A binder for this site on a cupin from Halieaceae has to satisfy three kinds of chemistry at once. Nonpolar side chains need covering, exposed backbone needs hydrogen-bond partners, and the carboxylates scattered among them are costly to bury unpaired.

The target sequence is: MRAFASSFDTNDIEWHHIKGEPGDAYNLDYEYSLLGYDLGAGKLDMMMRFRPGGGYCEPHSHIAATSIMILQGEQHLEEQLPDGGVKKIVRKAGEYALTGRDALPHLETGGPDGAVILLSLQTDTGILFEAFDPTFNKLFDFSIEDMVERWEGR

The starting minibinder, our first baseline, is: GFIETSPDYKPSPSYEKFVLQLELQAILQQNATIEELKKFKEYFSKADLSEKNKKFALEVLDKRIKELS

Backbone model:
């Protein structure tokens, strides 16, 4: 399915850029675009984009059932294992994954050509993600309402 | 499809273009002839889409027609 990935156009998509500060413990630098949602059903659809040479999204784990499709480039994950080790995962354009509450906390970024990733999230608790600090101590839960508010406040 | 809507679903402005791109990809994958691609152009020129997204659809189809010609 490389033809699909090469034809997907990100122009005229409204992106919200999330960027940290120089000197932070990790390079927070990614974009997302909300495609749609239904708060009553617990449904939210979005895309994420990592630019070539860009940074990471917030350290997190998934709580909502999350269907993932890589639309362009590569998704690179560094999952934090319970024993303190790290598992590296690379998903390429055209690959699909389903993740949820049993997912490990991870760092996420794009490959050398970046990444565009579709996420379709379904929550039965209202929680989409758990957010962590750079040493993987839990900070807070991030809800579907938080995501919509973040998008509307962009 | 991958993304399904309900009566209470609230699409963003980017939703229309995202769905349009899925439809265009399906058309391109079926190896349509130049004549069939011209019929798709007529369809999209009359579709219930924003003018920007109609233009985008026609440009995608024109590119494929040029590649086949």
């Amino acid at each position: 399915m490389r033809a699909f990935a090469s034809s997907f156009d990100t122009n005229d998509i409204e992106w919200h850029h999330i960027k940290g500060e120089p000197g932070d413990a990790y390079n927070l630098d990614y974009e997302y675009s909300l495609l749609g949602y239904d708060l009553g059903a617990g449904k939210l659809d979005m895309m994420m984009r990592f630019r070539p040479g860009g940074g990471y999204c917030e350290p997190h784990s998934h709580i909502a059932a999350t269907s993932i499709m890589i639309l362009q480039g590569e998704q690179h994950l560094e999952e934090q294992l319970p024993d303190g080790g790290v598992k590296k995962i690379v998903r390429k354009a055209g690959e699909y994954a389903l993740t949820g509450r049993d997912a490990l906390p991870h760092l996420e970024t794009g490959g050398p050509d970046g990444a565009v990733i579709l996420l379709s999230l379904q929550t039965d608790t209202g929680i989409l993600f758990e957010a962590f600090d750079p040493t993987f101590n839990k900070l807070f839960d991030f809800s579907i309402e938080d995501m919509v508010e973040r998008w509307e406040g962009r | 499809g991958f993304i399904e809507t309900s009566p209470d679903y609230k699409p963003s402005p980017s939703y229309e273009k995202f769905v349009l791109q899925l439809e265009l990809q399906a058309i391109l994958q079926q190896n349509a002839t130049i004549e069939e691609l011209k019929k798709f152009k007529e369809y999209f020129s009359k579709a219930d889409l924003s003018e920007k997204n109609k233009k985008f659809a026609l440009e995608v189809l024109d590119k494929r027609i040029k590649e086949l010609s």

All structures and binding outcomes here are computed, not measured. Residues belong to the binder unless marked as the target's.

## Mutant 1: positions 8 and 17

We put asparagine in place of both Asp8, which sits near the like charge of target Asp38, and Lys17, which reaches from the first helix to salt-bridge target Asp9 and hydrogen-bond the backbone of target Asn11. The result is predicted to bind about as tightly as the baseline, which stays.

Asn8 only grazes the target, Asn17 settles against target Asp12 and Ile13, and Lys52 loses its salt bridge to target Asp12. Relief of repulsion may offset the lost bonds.

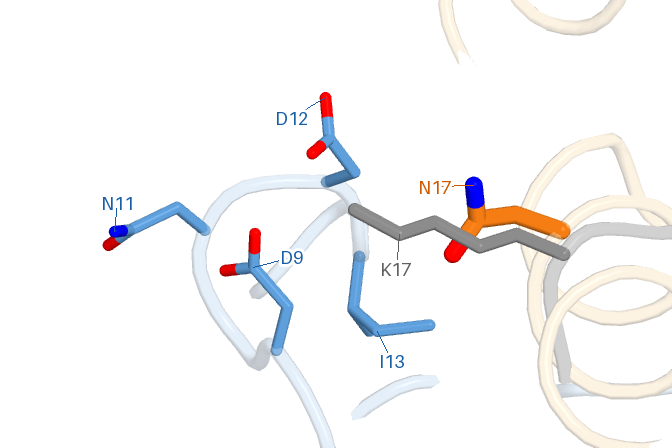
Asparagine (orange) in place of Lys17 (gray), with target Asp9, Asn11, Asp12 and Ile13 in blue. Dashes in these pictures mark polar contacts in a single prediction; the discussion ignores those that don't recur across predictions.

## Mutant 2: positions 8 and 29

Glutamate goes in place of Asp8, beside target Asp38, and aspartate in place of Gln29, which brushes target Met1 and Phe4. The modelled grip neither tightens nor loosens appreciably, so the baseline stands.

Glu8 keeps the charge and makes little contact, while Asp29 finds no steady partner. Phe2 and Ser6 lose some contacts, at no evident net cost.

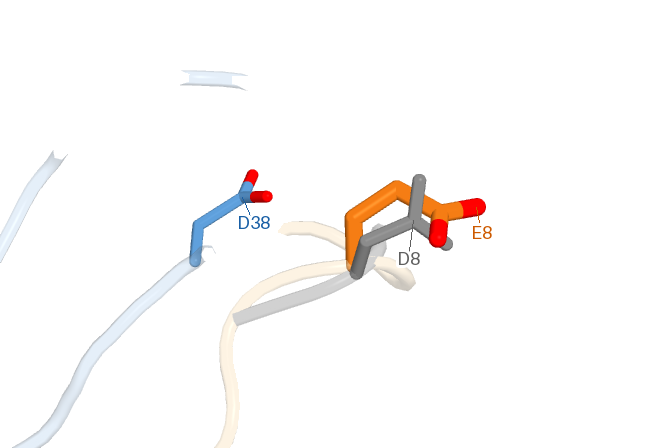
Glutamate in place of Asp8, with target Asp38.

## Mutant 3: positions 3, 17 and 52

This mutant has leucine in place of Ile3, which lies against target Asp45, glutamine in place of Lys17, and leucine in place of Lys52 in the third helix. The lysines pair with target Asp9 and Asp12, respectively. The combination is predicted to reduce affinity and is dropped.

No reliable bound arrangement emerges. Removing both positive charges from an acidic loop is a plausible cause, though Leu3 may contribute.

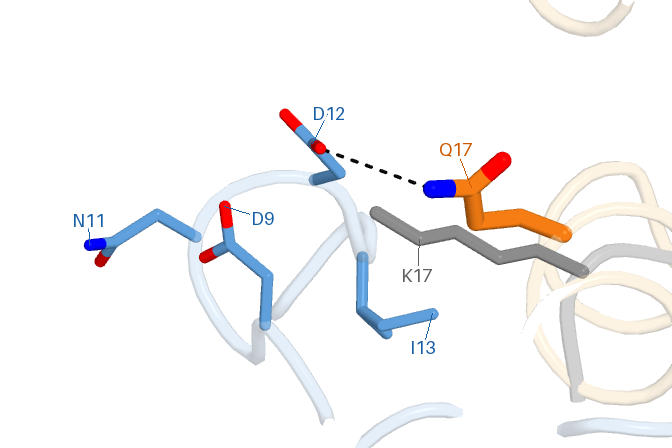
Glutamine in place of Lys17, with target Asp9, Asn11, Asp12 and Ile13.

## Mutant 4: positions 8, 9 and 21

Next come asparagine in place of Asp8, phenylalanine in place of Tyr9 and valine in place of Gln21. Tyr9 covers target Gly36 and Tyr37 and hydrogen-bonds target Asp45; Gln21 rests on target Phe8 and bonds to the backbone of target Asp9. With these introduced, predicted affinity falls, and we keep the baseline.

The binder cannot be placed with confidence. Phenylalanine and valine each lack their predecessor's hydrogen-bonding group, so either could be responsible.

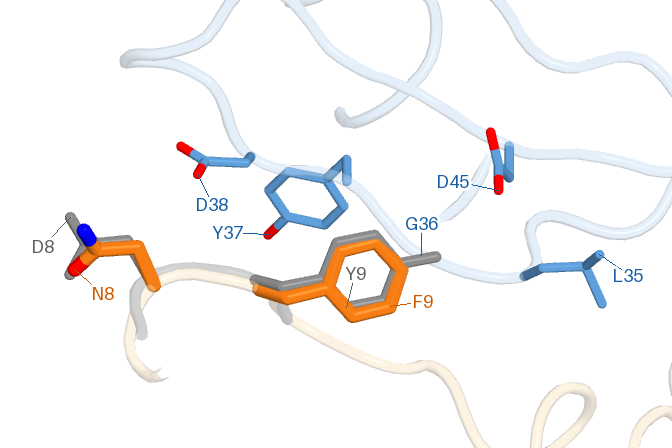
Phenylalanine in place of Tyr9 and asparagine in place of Asp8, with target Gly36, Tyr37, Asp38 and Asp45.

## Mutant 5: position 8

The sole substitution is glycine in place of Asp8, the loop residue near target Asp38. Incorporating it is expected to boost affinity, and this becomes the baseline.

Gly8 hardly meets the target, and Phe2 and Ser6 actually lose contacts. The gain probably reflects removal of charge repulsion, perhaps helped by glycine's backbone freedom.

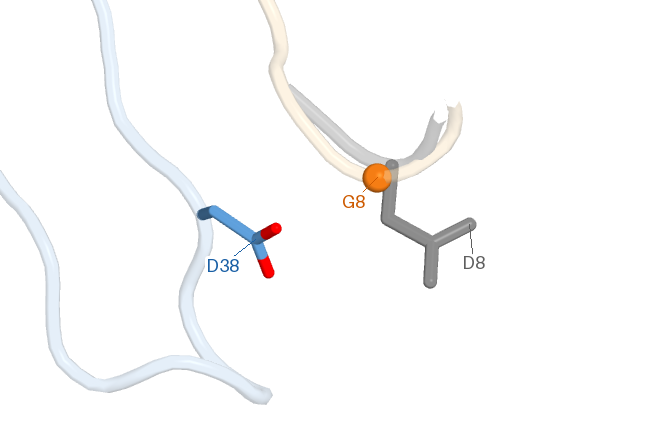
Glycine in place of Asp8, with target Asp38.

## Mutant 6: positions 13 and 25

We try lysine in place of Pro13, a loop residue without steady contact, and isoleucine in place of Gln25, which touches target Phe4 and hydrogen-bonds target Ser7. Applied to the baseline, the pair favors binding in the model, and both carry forward.

Lys13 lies against target Glu14, Ile25 spans target Phe4 and Phe8, and Lys17 adds packing against target Asp9. A cation beside an acid and a hydrocarbon against aromatic rings both make sense, but we cannot divide the credit.

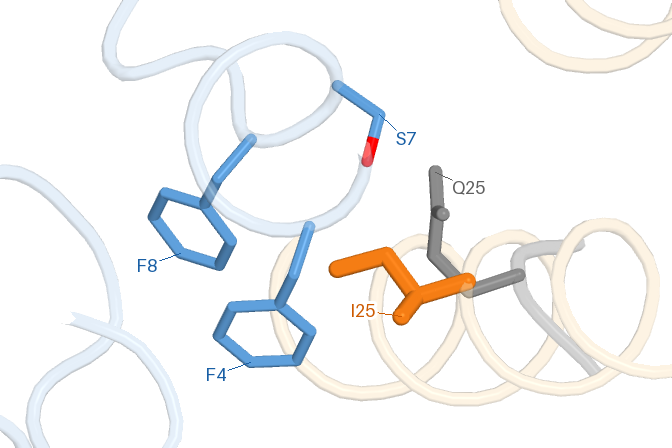
Isoleucine in place of Gln25, with target Phe4, Ser7 and Phe8.

## Mutant 7: positions 8, 9 and 28

Here we have isoleucine in place of both Gly8 and Leu28, neither much engaged, and phenylalanine in place of Tyr9, the partner of target Asp45. The result is a far looser predicted binder and is set aside.

Its placement is uncertain. The missing tyrosine hydroxyl is again suspect, although a branched residue at position 8 could also strain the loop.

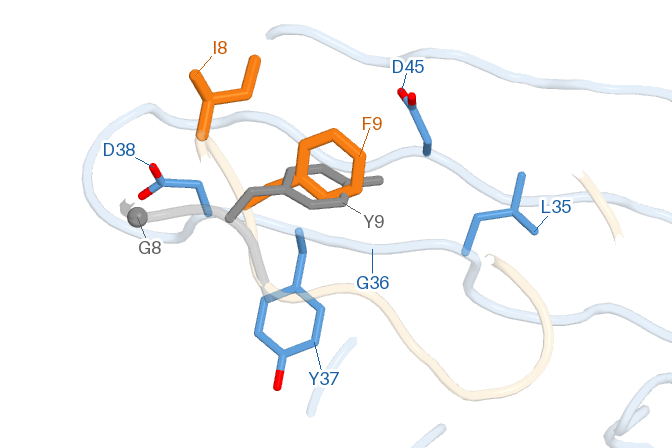
Phenylalanine in place of Tyr9 and isoleucine in place of Gly8, with target Gly36, Tyr37, Asp38 and Asp45.

## Mutant 8: positions 8 and 17

Alanine goes in place of Gly8, which skims target Tyr37 and Asp38, and isoleucine in place of Lys17, which bonds to target Asp9 and Asn11. The computed grip loosens greatly, and the baseline stays.

Ala8 remains peripheral. Ile17 touches target Asp12 and Ile13 but can make neither of lysine's polar bonds, a loss that new hydrogen bonds elsewhere apparently cannot repay.

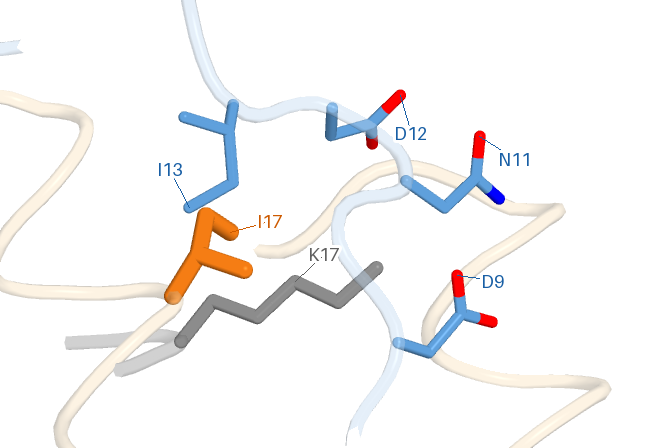
Isoleucine in place of Lys17, with target Asp9, Asn11, Asp12 and Ile13.

## Mutant 9: positions 10 and 17

This mutant carries phenylalanine in place of Lys10, whose backbone pairs with that of target Tyr37, and leucine in place of Lys17, the partner of target Asp9. It is predicted to reduce affinity sharply and is discarded.

Phe10 preserves the backbone bond and packing, whereas Leu17 behaves like Ile17. That points to the lost polar bonds at position 17.

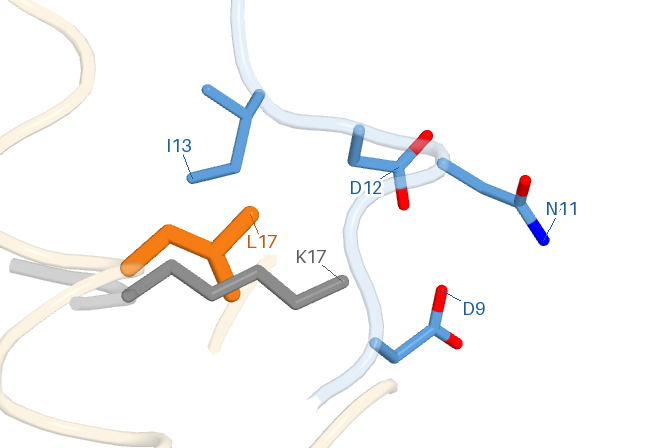
Leucine in place of Lys17, with target Asp9, Asn11, Asp12 and Ile13.

## Mutant 10: positions 13 and 21

Proline returns in place of Lys13, next to target Glu14, with leucine in place of Gln21, which bonds to the backbone of target Asp9. With these introduced, modelled affinity falls steeply, so neither is kept.

The binder shifts, Pro13 has no steady contact, and Leu21 retains only the packing against target Phe8. The lost hydrogen bond may have helped position the helix, though the reversion could also matter.

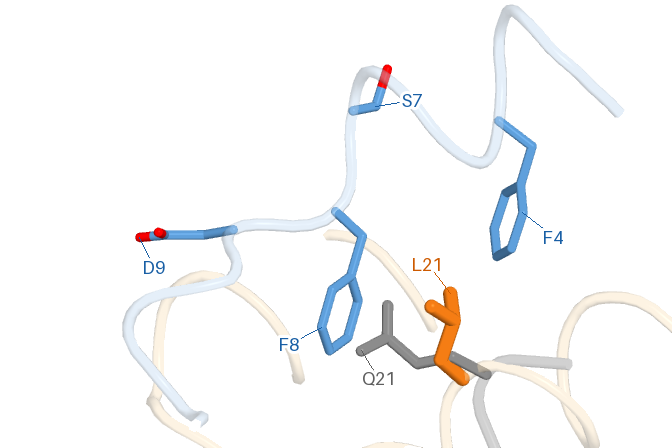
Leucine in place of Gln21, with target Phe4, Ser7, Phe8 and Asp9.

## Mutant 11: positions 5, 13 and 21

We put serine in place of the unengaged Thr5, proline in place of Lys13 by target Glu14, and glutamate in place of Gln21 by target Phe8 and Asp9. Incorporating them is expected to reduce affinity severely, and the baseline holds.

There is no dependable structure to inspect. Charged glutamate cannot donate a hydrogen bond as glutamine does, and it may repel target Asp9.

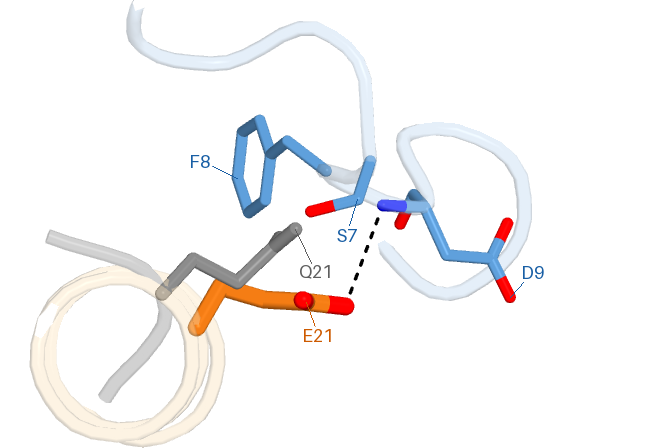
Glutamate in place of Gln21, with target Ser7, Phe8 and Asp9.

## Mutant 12: positions 9 and 18

Phenylalanine goes in place of Tyr9, by target Asp45, and leucine in place of Phe18, which nestles among target Phe8, Leu35, Met47 and Leu118. The pair strongly disfavors predicted binding and is dropped.

No convincing complex forms in the model. Every mutant carrying Phe9 has now fared this way, implicating the hydroxyl without isolating it.

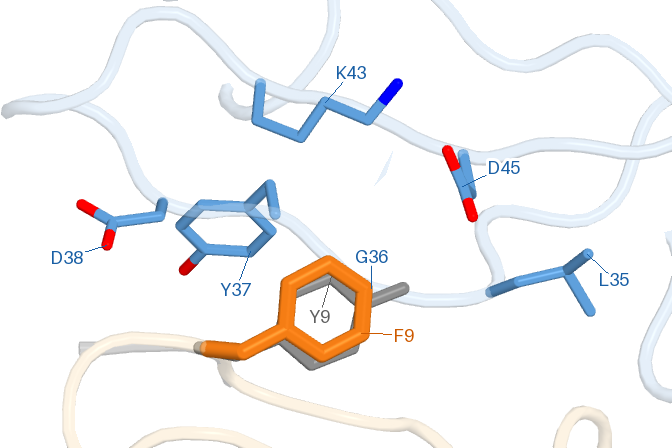
Phenylalanine in place of Tyr9, with target Gly36, Tyr37, Lys43 and Asp45.

## Mutant 13: positions 12 and 21

Now we try glycine in place of Ser12, which hydrogen-bonds the backbone of target Leu34 and Leu35, and leucine in place of Gln21, which does likewise at target Asp9. The result is computed to bind far more loosely, leaving the baseline unchanged.

Gly12 keeps only its main-chain bond, and Leu21 only its contact with target Phe8. The binder shifts and Lys17 loses its salt bridge, suggesting that these polar contacts support one another.

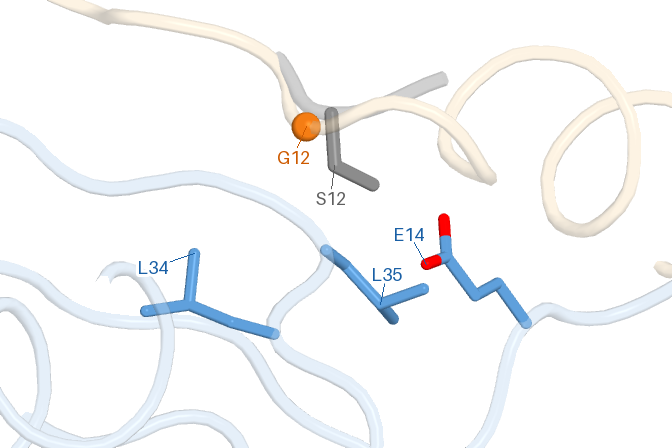
Glycine in place of Ser12, with target Glu14, Leu34 and Leu35.

## Mutant 14: position 11

Tyrosine goes in place of Pro11, a loop residue grazing target Leu35 and Gly36. The predicted grip is essentially unchanged, and we retain proline.

Tyr11 engages no more than proline does, so its ring seems to add little. Ser12, Lys13 and Lys17 lose some packing without apparent penalty.

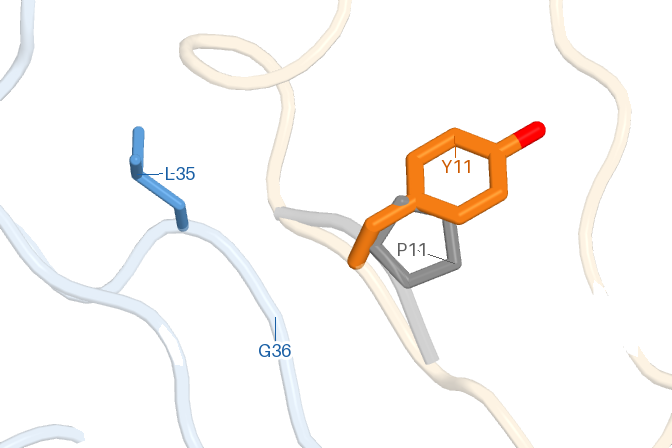
Tyrosine in place of Pro11, with target Leu35 and Gly36.

## Mutant 15: positions 9 and 18

This mutant has threonine in place of Tyr9, the partner of target Asp45, and alanine in place of Phe18, on the nonpolar patch around target Met47. It is predicted to reduce affinity greatly and is not kept.

The bound geometry is unresolved. Threonine is probably too short to supply tyrosine's hydrogen bond, and alanine may leave the patch uncovered.

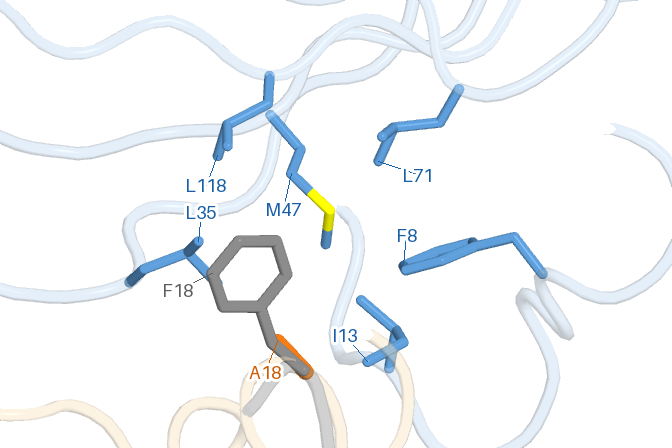
Alanine in place of Phe18, with target Phe8, Leu35, Met47 and Leu118.

## Mutant 16: positions 18, 21 and 39

We put valine in place of Phe18 on that same patch, asparagine in place of Gln21 by target Phe8 and Asp9, and glycine in place of Lys39, which has no steady contact from the second helix. With these introduced, predicted affinity rises, and all three enter the baseline.

Val18 meets target Ile13, Leu35 and Met47, while Asn21 preserves the bond to the backbone of target Asp9. Phe2 gains contact with target Ser67, Ile68 and Met69, although Tyr15 leaves target Leu35. Smaller side chains of similar chemistry may let the binder seat better, but no substitution is tested alone.

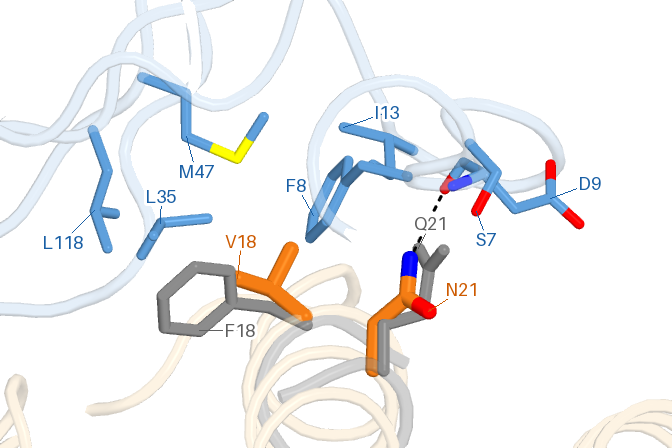
Valine in place of Phe18 and asparagine in place of Gln21, with target Phe8, Asp9, Ile13, Leu35 and Met47.

## What the target wants

Mutant 16 is the best design overall and is predicted to bind far better than the start. It carries Gly8, Lys13, Val18, Asn21, Ile25 and Gly39.

Its sequence is: GFIETSPGYKPSKSYEKVVLNLELIAILQQNATIEELKGFKEYFSKADLSEKNKKFALEVLDKRIKELS

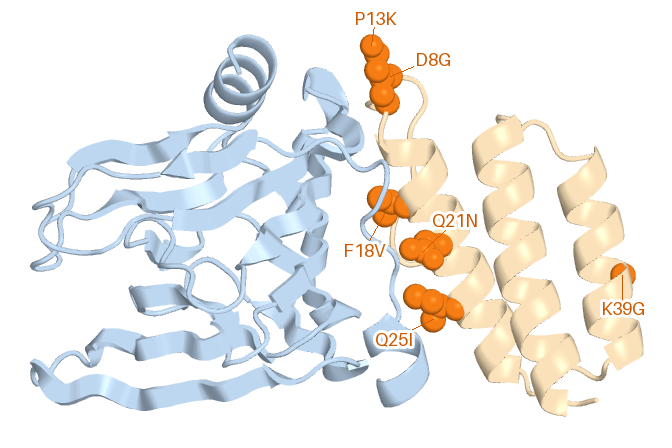
The final complex, with the target pale blue, the binder pale orange and the side chains that differ from the start as orange spheres.

Along the target's strands, the predictions favor a loop with well-placed hydrogen bonds: the Tyr9 hydroxyl to target Asp45, and the Ser12 hydroxyl and the main chain at positions 10 and 12 to the target backbone. Beside target Asp38, they prefer glycine to aspartate at position 8.

At the target's acidic loop, they favor lysines at 17 and 52, possibly another at 13, and a neutral amide at 21. Nonpolar side chains suit position 2 near target Met69, position 25 against target Phe4 and Phe8, and position 18, where valine can suffice.

Most substitutions come in groups, so these assignments remain inferences. On that evidence, the predictions argue against removing the hydroxyls at 9 and 12, putting an acid at 21, or trading the polar bonds at 17 and 21 for hydrophobic contact.